Designing a minibinder against dihydrofolate reductase

The starting design is a helical minibinder of 65 residues. Its second helix lies across the strands and a neighbouring helix of the target, dihydrofolate reductase, while its first helix reaches loops at the edge of that surface. Nothing here is tested at the bench: all structures and effects on binding are computed.

Target sequence: MLGLIWAQGHDRAIGRDGAMAWHVPEDMAFFRTMTTGHPVIMGRKTWESLGEKYRPLPGRQNIVVTRNPGYFANGALLAPSVEEAYSLARMSAKAATGEDDPLVWVMGGGQIYAAALELADGVVVTDIDLEVPGADTFAPHIPFDWETVSSDPERGWHTSTNGTRYRMSVYRKKRSGFNPGGQIGH

Starting design: MSAMYRYYRAVLEAAAKDPEVYRHPAMVAFFFYQKATGKSPEEAEEDLRPIREEFEEEVRRAERR

This is the structural model for those sequences.
């Protein structure tokens, strides 16, 4: 299964000048809890933004999407596309654990998220209640054929220890108008 | 037994250490359990209730600190 995970400010802003424009400890802990023990797929720019001492992300198979076969990402695997990165992630996880359909995460950036939506089984979004003046990187729009499954909180916002408001939502693709029972309600 | 059952348990165990974020991981792991098993919300809740109950007391204890 393929999940996309991101945090966004107002207007779907995810970055400014190659970095995240906020610090929300609860979202960082959430990201680590969700992704640890699973492969993570990212674009080259996201890999480079981690800083040398934080890459590869520990406890996770890191996979970097780049069309440059000569690119060096110490401690990561390379793939030329999101599709090939996902195939590689599934093969690697199956070899390590014997699982046929492991959970694999995509962690950015914006173009990588957009490409991954075609393959995604779920999208997990943290909305950060902040404006990001000068944002230069954006999350994709959630397509009209996707729907919210659940939100936390169900209504309103959580308040971070730093006073920043945030909320989390899970999205899934709508079925093609046919569902012969077993649909998950909500 | 299933990979997503083990994932749900691992997620709740990690999240119980920080009760302020406990519900977020549980919500997401629940979704992927349903997706993987094709089970209804009611069936998935029944399957996962023992795990949730195991960690609820730990969360309550941590919130009182």
């Amino acid at each position: 299964m393929l999940g996309l995970i991101w945090a966004q400010g107002h207007d779907r802003a995810i970055g400014r000048d190659g970095a995240m424009a906020w610090h929300v400890p609860e979202d960082m802990a959430f990201f680590r809890t969700m992704t640890t023990g699973h492969p993570v797929i990212m674009g080259r720019k996201t890999w480079e933004s981690l800083g040398e001492k934080y890459r590869p992300l520990p406890g996770r198979q890191n996979i970097v999407v780049t069309r440059n076969p000569g690119y060096f990402a110490n401690g990561a695997l390379l793939a030329p596309s999101v599709e090939e990165a996902y195939s590689l992630a599934r093969m690697s996880a199956k070899a390590a654990t014997g699982e046929d359909d492991p959970l694999v995460w995509v962690m950015g950036g914006g173009q990588i998220y957009a490409a991954a939506l075609e393959l995604a089984d779920g999208v997990v979004v943290t909305d950060i209640d902040l404006e990001v003046p000068g944002a230069d990187t954006f999350a994709p729009h959630i397509p009209f054929d996707w729907e919210t499954v659940s939100s936390d909180p169900e209504r309103g916002w959580h308040t971070s220890t730093n006073g920043t408001r945030y909320r989390m939502s899970v999205y899934r693709k709508k079925r093609s108008g046919f569902n012969p029972g077993g649909q998950i309600g909500h | 037994m299933s990979a997503m059952y083990r994932y749900y348990r691992a997620v709740l165990e990690a999240a119980a250490k920080d009760p302020e974020v406990y519900r977020h991981p549980a919500m997401v792991a629940f979704f992927f359990y349903q997706k993987a098993t094709g089970k209804s919300p009611e069936e998935a809740e029944e399957d996962l209730r023992p795990i949730r109950e195991e960690f609820e007391e730990e969360v309550r204890r941590a919130e009182r600190r």

Each candidate applies one or more mutations to the current lead, initially this design, and is compared with it.

What does V21→L do in the binder's second helix? It is predicted to be neutral. Leucine is longer, but rests against target E26 just as valine does and finds no new partner.

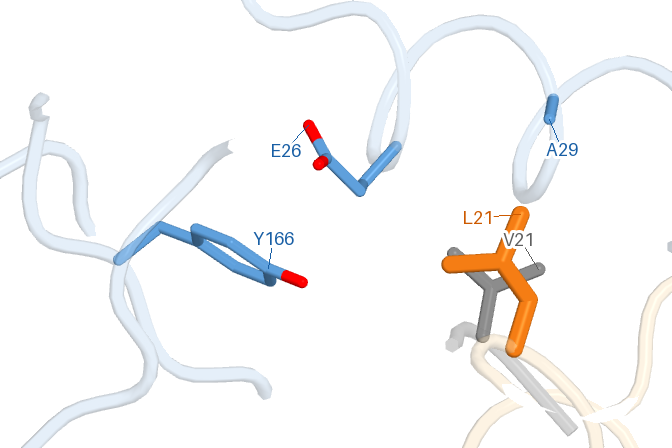
V21→L near target E26, A29 and Y166, with the old side chain gray, the new one orange and target residues blue. In every panel, a dashed line is a polar contact in that particular model; the text follows the consensus of the predictions, so the two can differ.

How does K35→R fare, farther along that helix? Predicted affinity holds steady. Both side chains touch target M1 and D121, and arginine adds a salt bridge to D121, apparently of little net value.

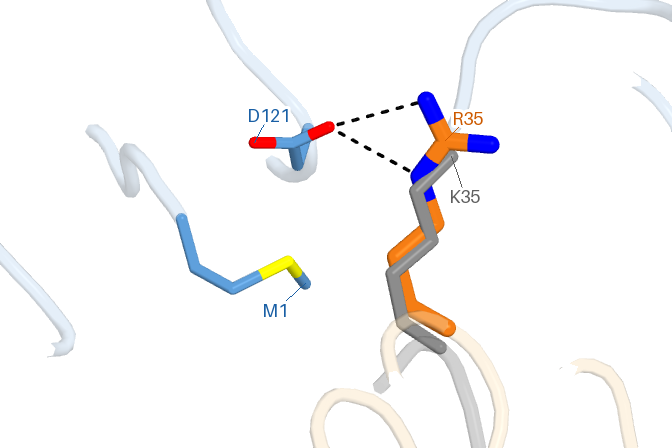
K35→R with target M1 and D121.

And what if the same side chain is cut short, with K35→A? This too is predicted to be neutral. Alanine loses target D121 and only grazes M1, suggesting that the lysine contributes little.

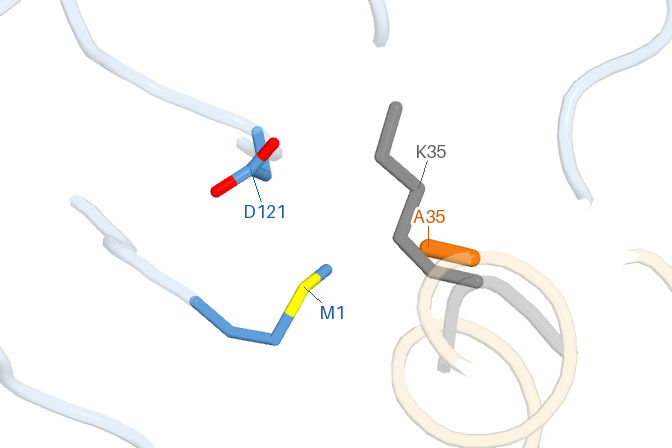
K35→A with target M1 and D121.

What follows from H24→R, early in the second helix? Predicted affinity rises, and this candidate becomes the current lead. Histidine lies among target F30, D152, H158, Y166 and M168, hydrogen bonding to D152. Arginine gives up that bonding and the H158 contact, keeps the other neighbours, and hydrogen bonds to the backbone of target E26. A long, positive side chain may suit this site, where hydrophobic residues are flanked by acidic ones.

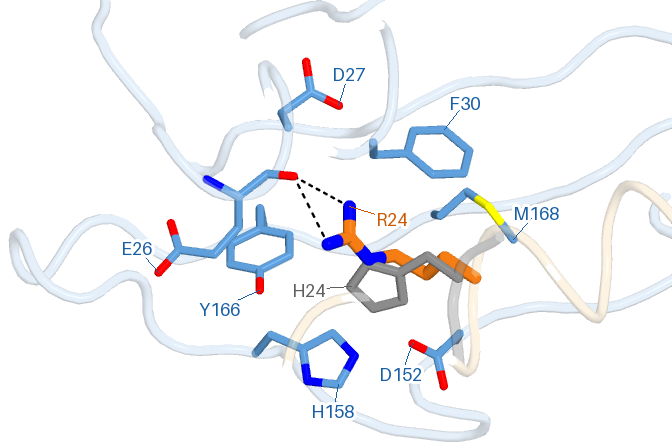
H24→R among target E26, F30, D152, H158, Y166 and M168.

What happens with V28→L, in the middle of that helix? The mutation is predicted to be strongly deleterious, and no reliable binding pose emerges. Valine nestles among target F30, M34, W105, V124 and M168. Leucine is also hydrophobic, so the likely trouble is that its larger, differently branched shape does not fit.

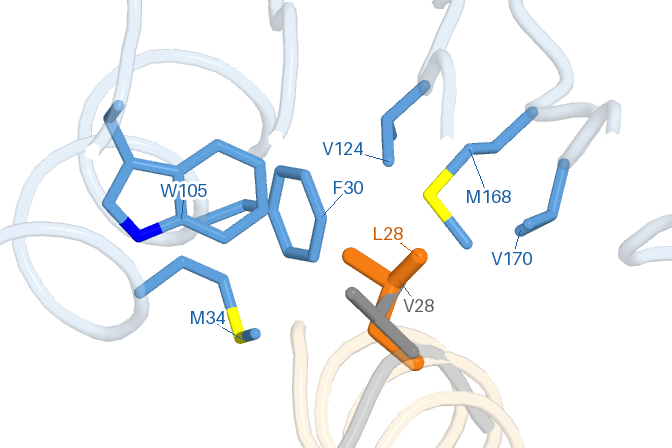
V28→L among target F30, M34, W105, V124 and M168.

Does A3→E, at the start of the first helix, matter? Predicted affinity is essentially unchanged. Alanine touches target E99. Glutamate also reaches D101 and hydrogen bonds to the backbone of D100 and D101, but brings its negative charge close to E99 and D100. The gain and the repulsion may cancel.

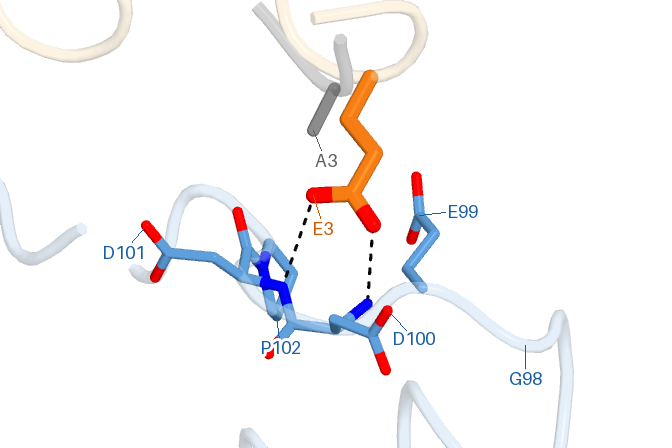
A3→E beside target E99, D100 and D101.

How do P25→I, M27→G and A36→L fare together in the second helix? The candidate is a much poorer predicted binder, with no dependable placement on the target. In the current lead, P25 meets target F30, T33 and M34, M27 covers target S150 to D152 and M168, and A36 touches target M1. Glycine removes a side chain and tends to weaken helices, while the other two mutations add bulk. Any of these could be responsible.

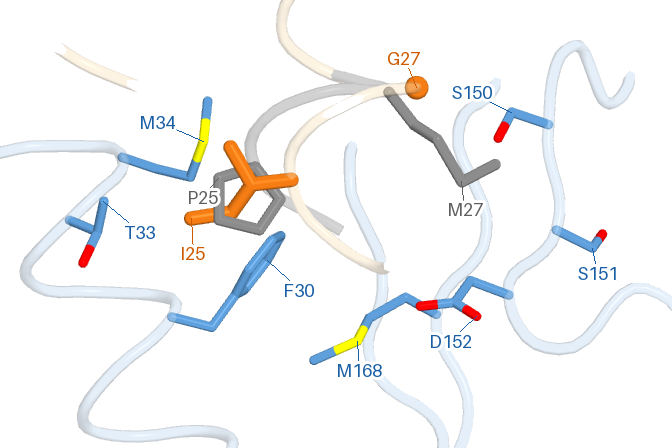
P25→I and M27→G with target F30, T33, M34, S150, S151, D152 and M168.

What is the effect of R6→M in the first helix? It is predicted to be neutral. Arginine's salt bridge to target E99 disappears and methionine makes no lasting contact, so that charge pair seems dispensable.

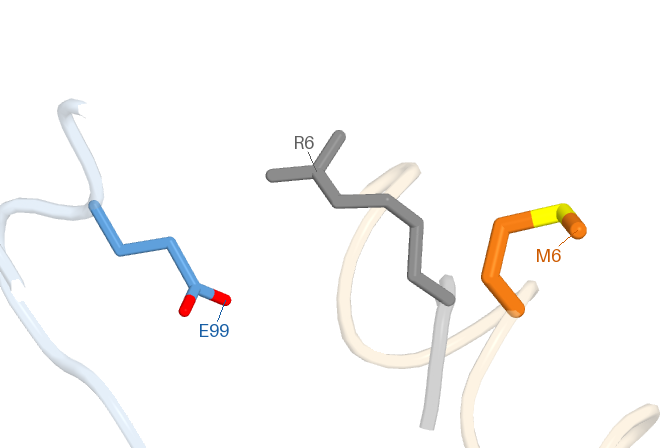
R6→M with target E99.

What about M4→I in the first helix with F31→L in the second? Predicted affinity falls sharply. Isoleucine keeps target M1 but loses P102 and L103. Leucine keeps target V170 and R172 but loses D121, G122 and V149, which the broad phenylalanine ring covers. New salt bridges from binder R24 and K35 do not compensate. Lost packing is the likely cause, though it cannot be assigned to either mutation alone.

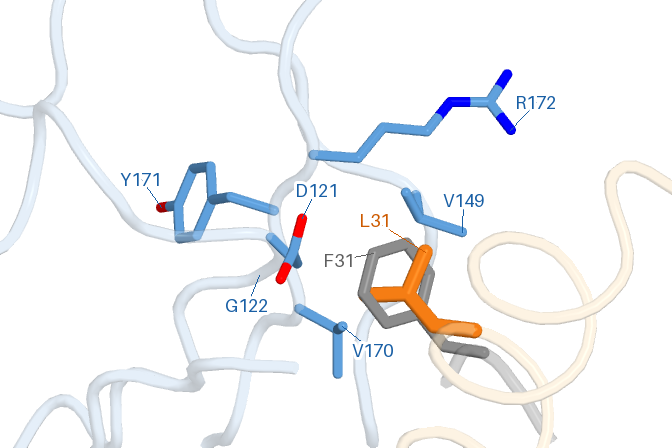
F31→L with target D121, G122, V149, V170 and R172.

What if the first helix takes A3→R and R6→N together? The pair is predicted to be neutral. Asparagine drops the salt bridge to target E99, and the new arginine forms one where alanine had only touched that residue. The charge pair simply moves a helical turn.

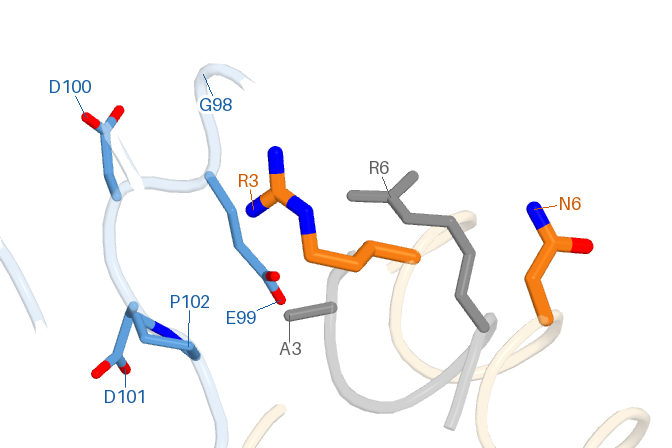
A3→R and R6→N beside target E99, D100 and D101.

How does the second helix respond to P25→F with K35→L? This candidate is a poorer predicted binder. Phenylalanine meets target F30, T33 and M34 as proline does, and leucine keeps lysine's neighbours, target M1 and D121. Nearby, binder R24 trades its bond to the target E26 backbone for interactions with D152 and Y166. Since position 35 tolerates arginine and alanine, crowding at 25 is plausible, but unproven.

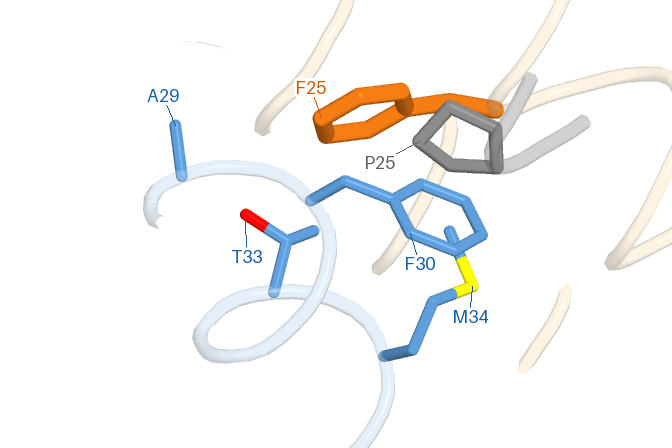
P25→F with target A29, F30, T33 and M34.

What does A36→F do at the far end of that helix? It is predicted to be deleterious. The ring retains alanine's contact with target M1 and adds D101, while binder M4 loses target P102. These contacts do not clearly explain the decline, although a large hydrophobic group may sit poorly beside an aspartate.

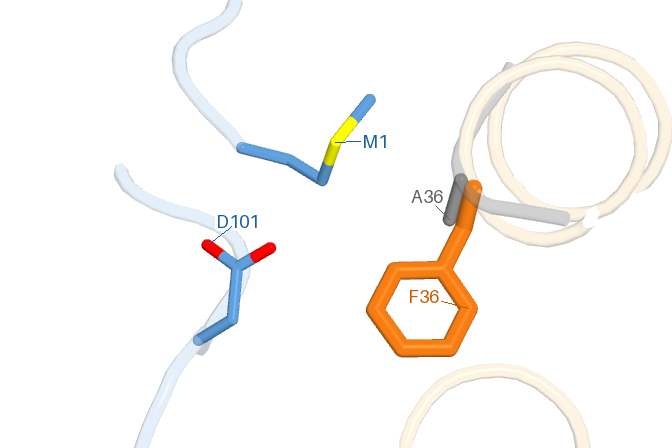
A36→F with target M1 and D101.

What comes of Y5→K in the first helix together with R24→K? Predicted affinity rises, and both mutations pass into the current lead. Position 5 has no stable target contact before or after. K24 loses the hydrogen bond to the target E26 backbone, keeps F30, D152, Y166 and M168, and gains H158. That bond is evidently not essential, but the contacts leave the source of the improvement unclear.

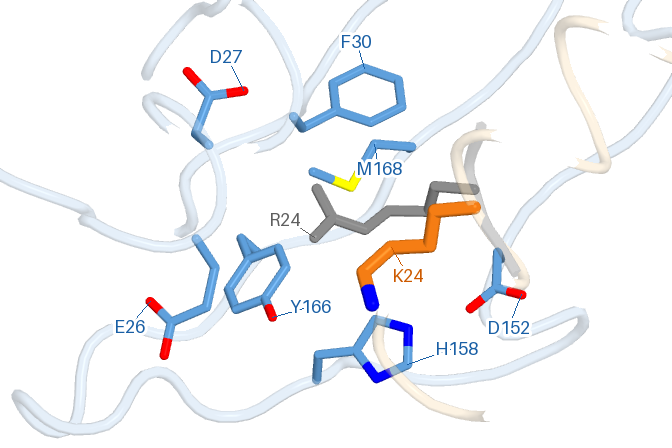
R24→K among target E26, F30, D152, H158, Y166 and M168.

How do V21→L, K24→R and P25→A work as a set in the second helix? They are predicted to be beneficial, and this candidate takes over as the current lead. V21 has no steady contact by this stage, whereas leucine settles against target A29 and F30. Arginine restores the bond to the target E26 backbone while losing H158 and Y166. Alanine only brushes target F30, T33 and M34, where proline made fuller contact. V21→L alone was neutral earlier, so the smaller residue at 25 may let its neighbours seat differently, but no mutation can be credited individually.

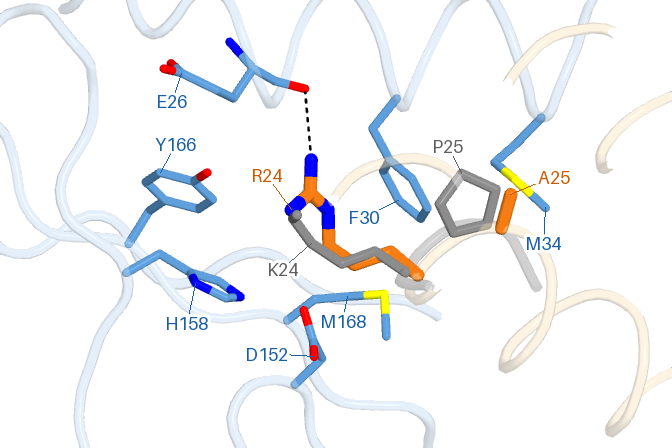
K24→R and P25→A with target E26, F30, M34, D152 and M168.

What happens when Y7→F removes a hydroxyl from the first helix? Predicted affinity stays about level. The hydrogen bond to the backbone of target M34 goes, but the ring still lies against M34, H38 and L103. The hydroxyl appears optional.

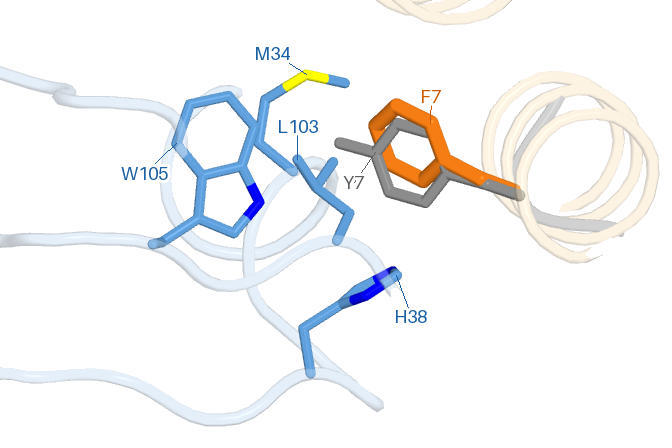
Y7→F with target M34, H38, L103 and W105.

Does E20→Q, near the start of the second helix, make a difference? It is predicted to be neutral. Glutamate skims target H158 and Y166, and glutamine skims these and D152. Such glancing contact probably makes the charge unimportant.

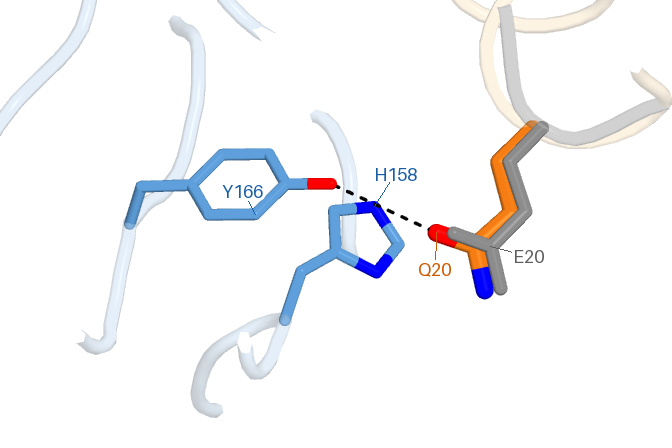
E20→Q with target H158 and Y166.

What results from L21→V, R24→Q and M27→S, all in the second helix? Predicted affinity falls. Valine keeps target A29 and F30 and adds E26. Glutamine keeps target F30, D152 and M168, but lacks arginine's charge and its bond to the E26 backbone. Serine exchanges methionine's broad coverage of target S150 to D152 and M168 for a hydrogen bond to S150. Lost charge and packing are both plausible causes.

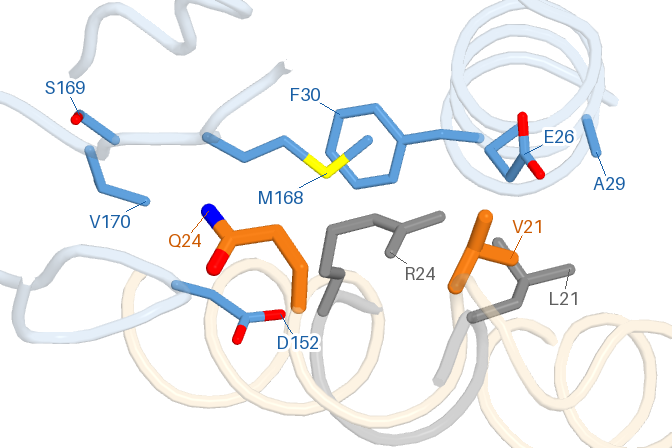
R24→Q and L21→V with target E26, A29, F30, D152 and M168.

The best design overall is the candidate made with V21→L, K24→R and P25→A. Relative to the start it carries Y5→K, V21→L, H24→R and P25→A, and it is a far better predicted binder, with a confidently modelled interface.

Final design: MSAMKRYYRAVLEAAAKDPELYRRAAMVAFFFYQKATGKSPEEAEEDLRPIREEFEEEVRRAERR

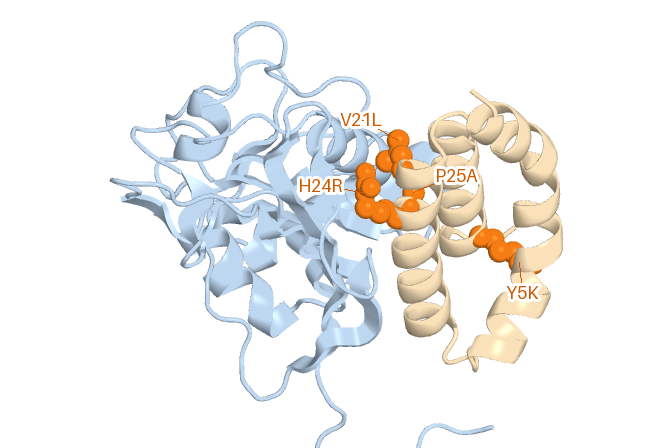
The final complex, with the target pale blue, the binder pale orange and side chains that differ from the start as orange spheres.

Against this target, the predictions favor a closely fitted hydrophobic face on the binder's second helix. Its centre is a compact valine at 28, against target F30, M34 and W105. Around it lie M27 and F31, which spread over the target's strands and were replaced only in combinations that fared worse, and F32, which was never varied. Position 24 does best with arginine or lysine near target E26 and D152. Leucine at 21 and alanine at 25 are favored as part of a combination, and position 7 accepts either tyrosine or phenylalanine.

The predictions argue against leucine at 28 and phenylalanine at 36 and, less certainly, against bulk at 25 or reduced packing at 4, 27 and 31. Charge changes at binder positions 3, 6, 20 and 35 make little predicted difference, so fit at the centre appears to matter more than salt bridges at the rim.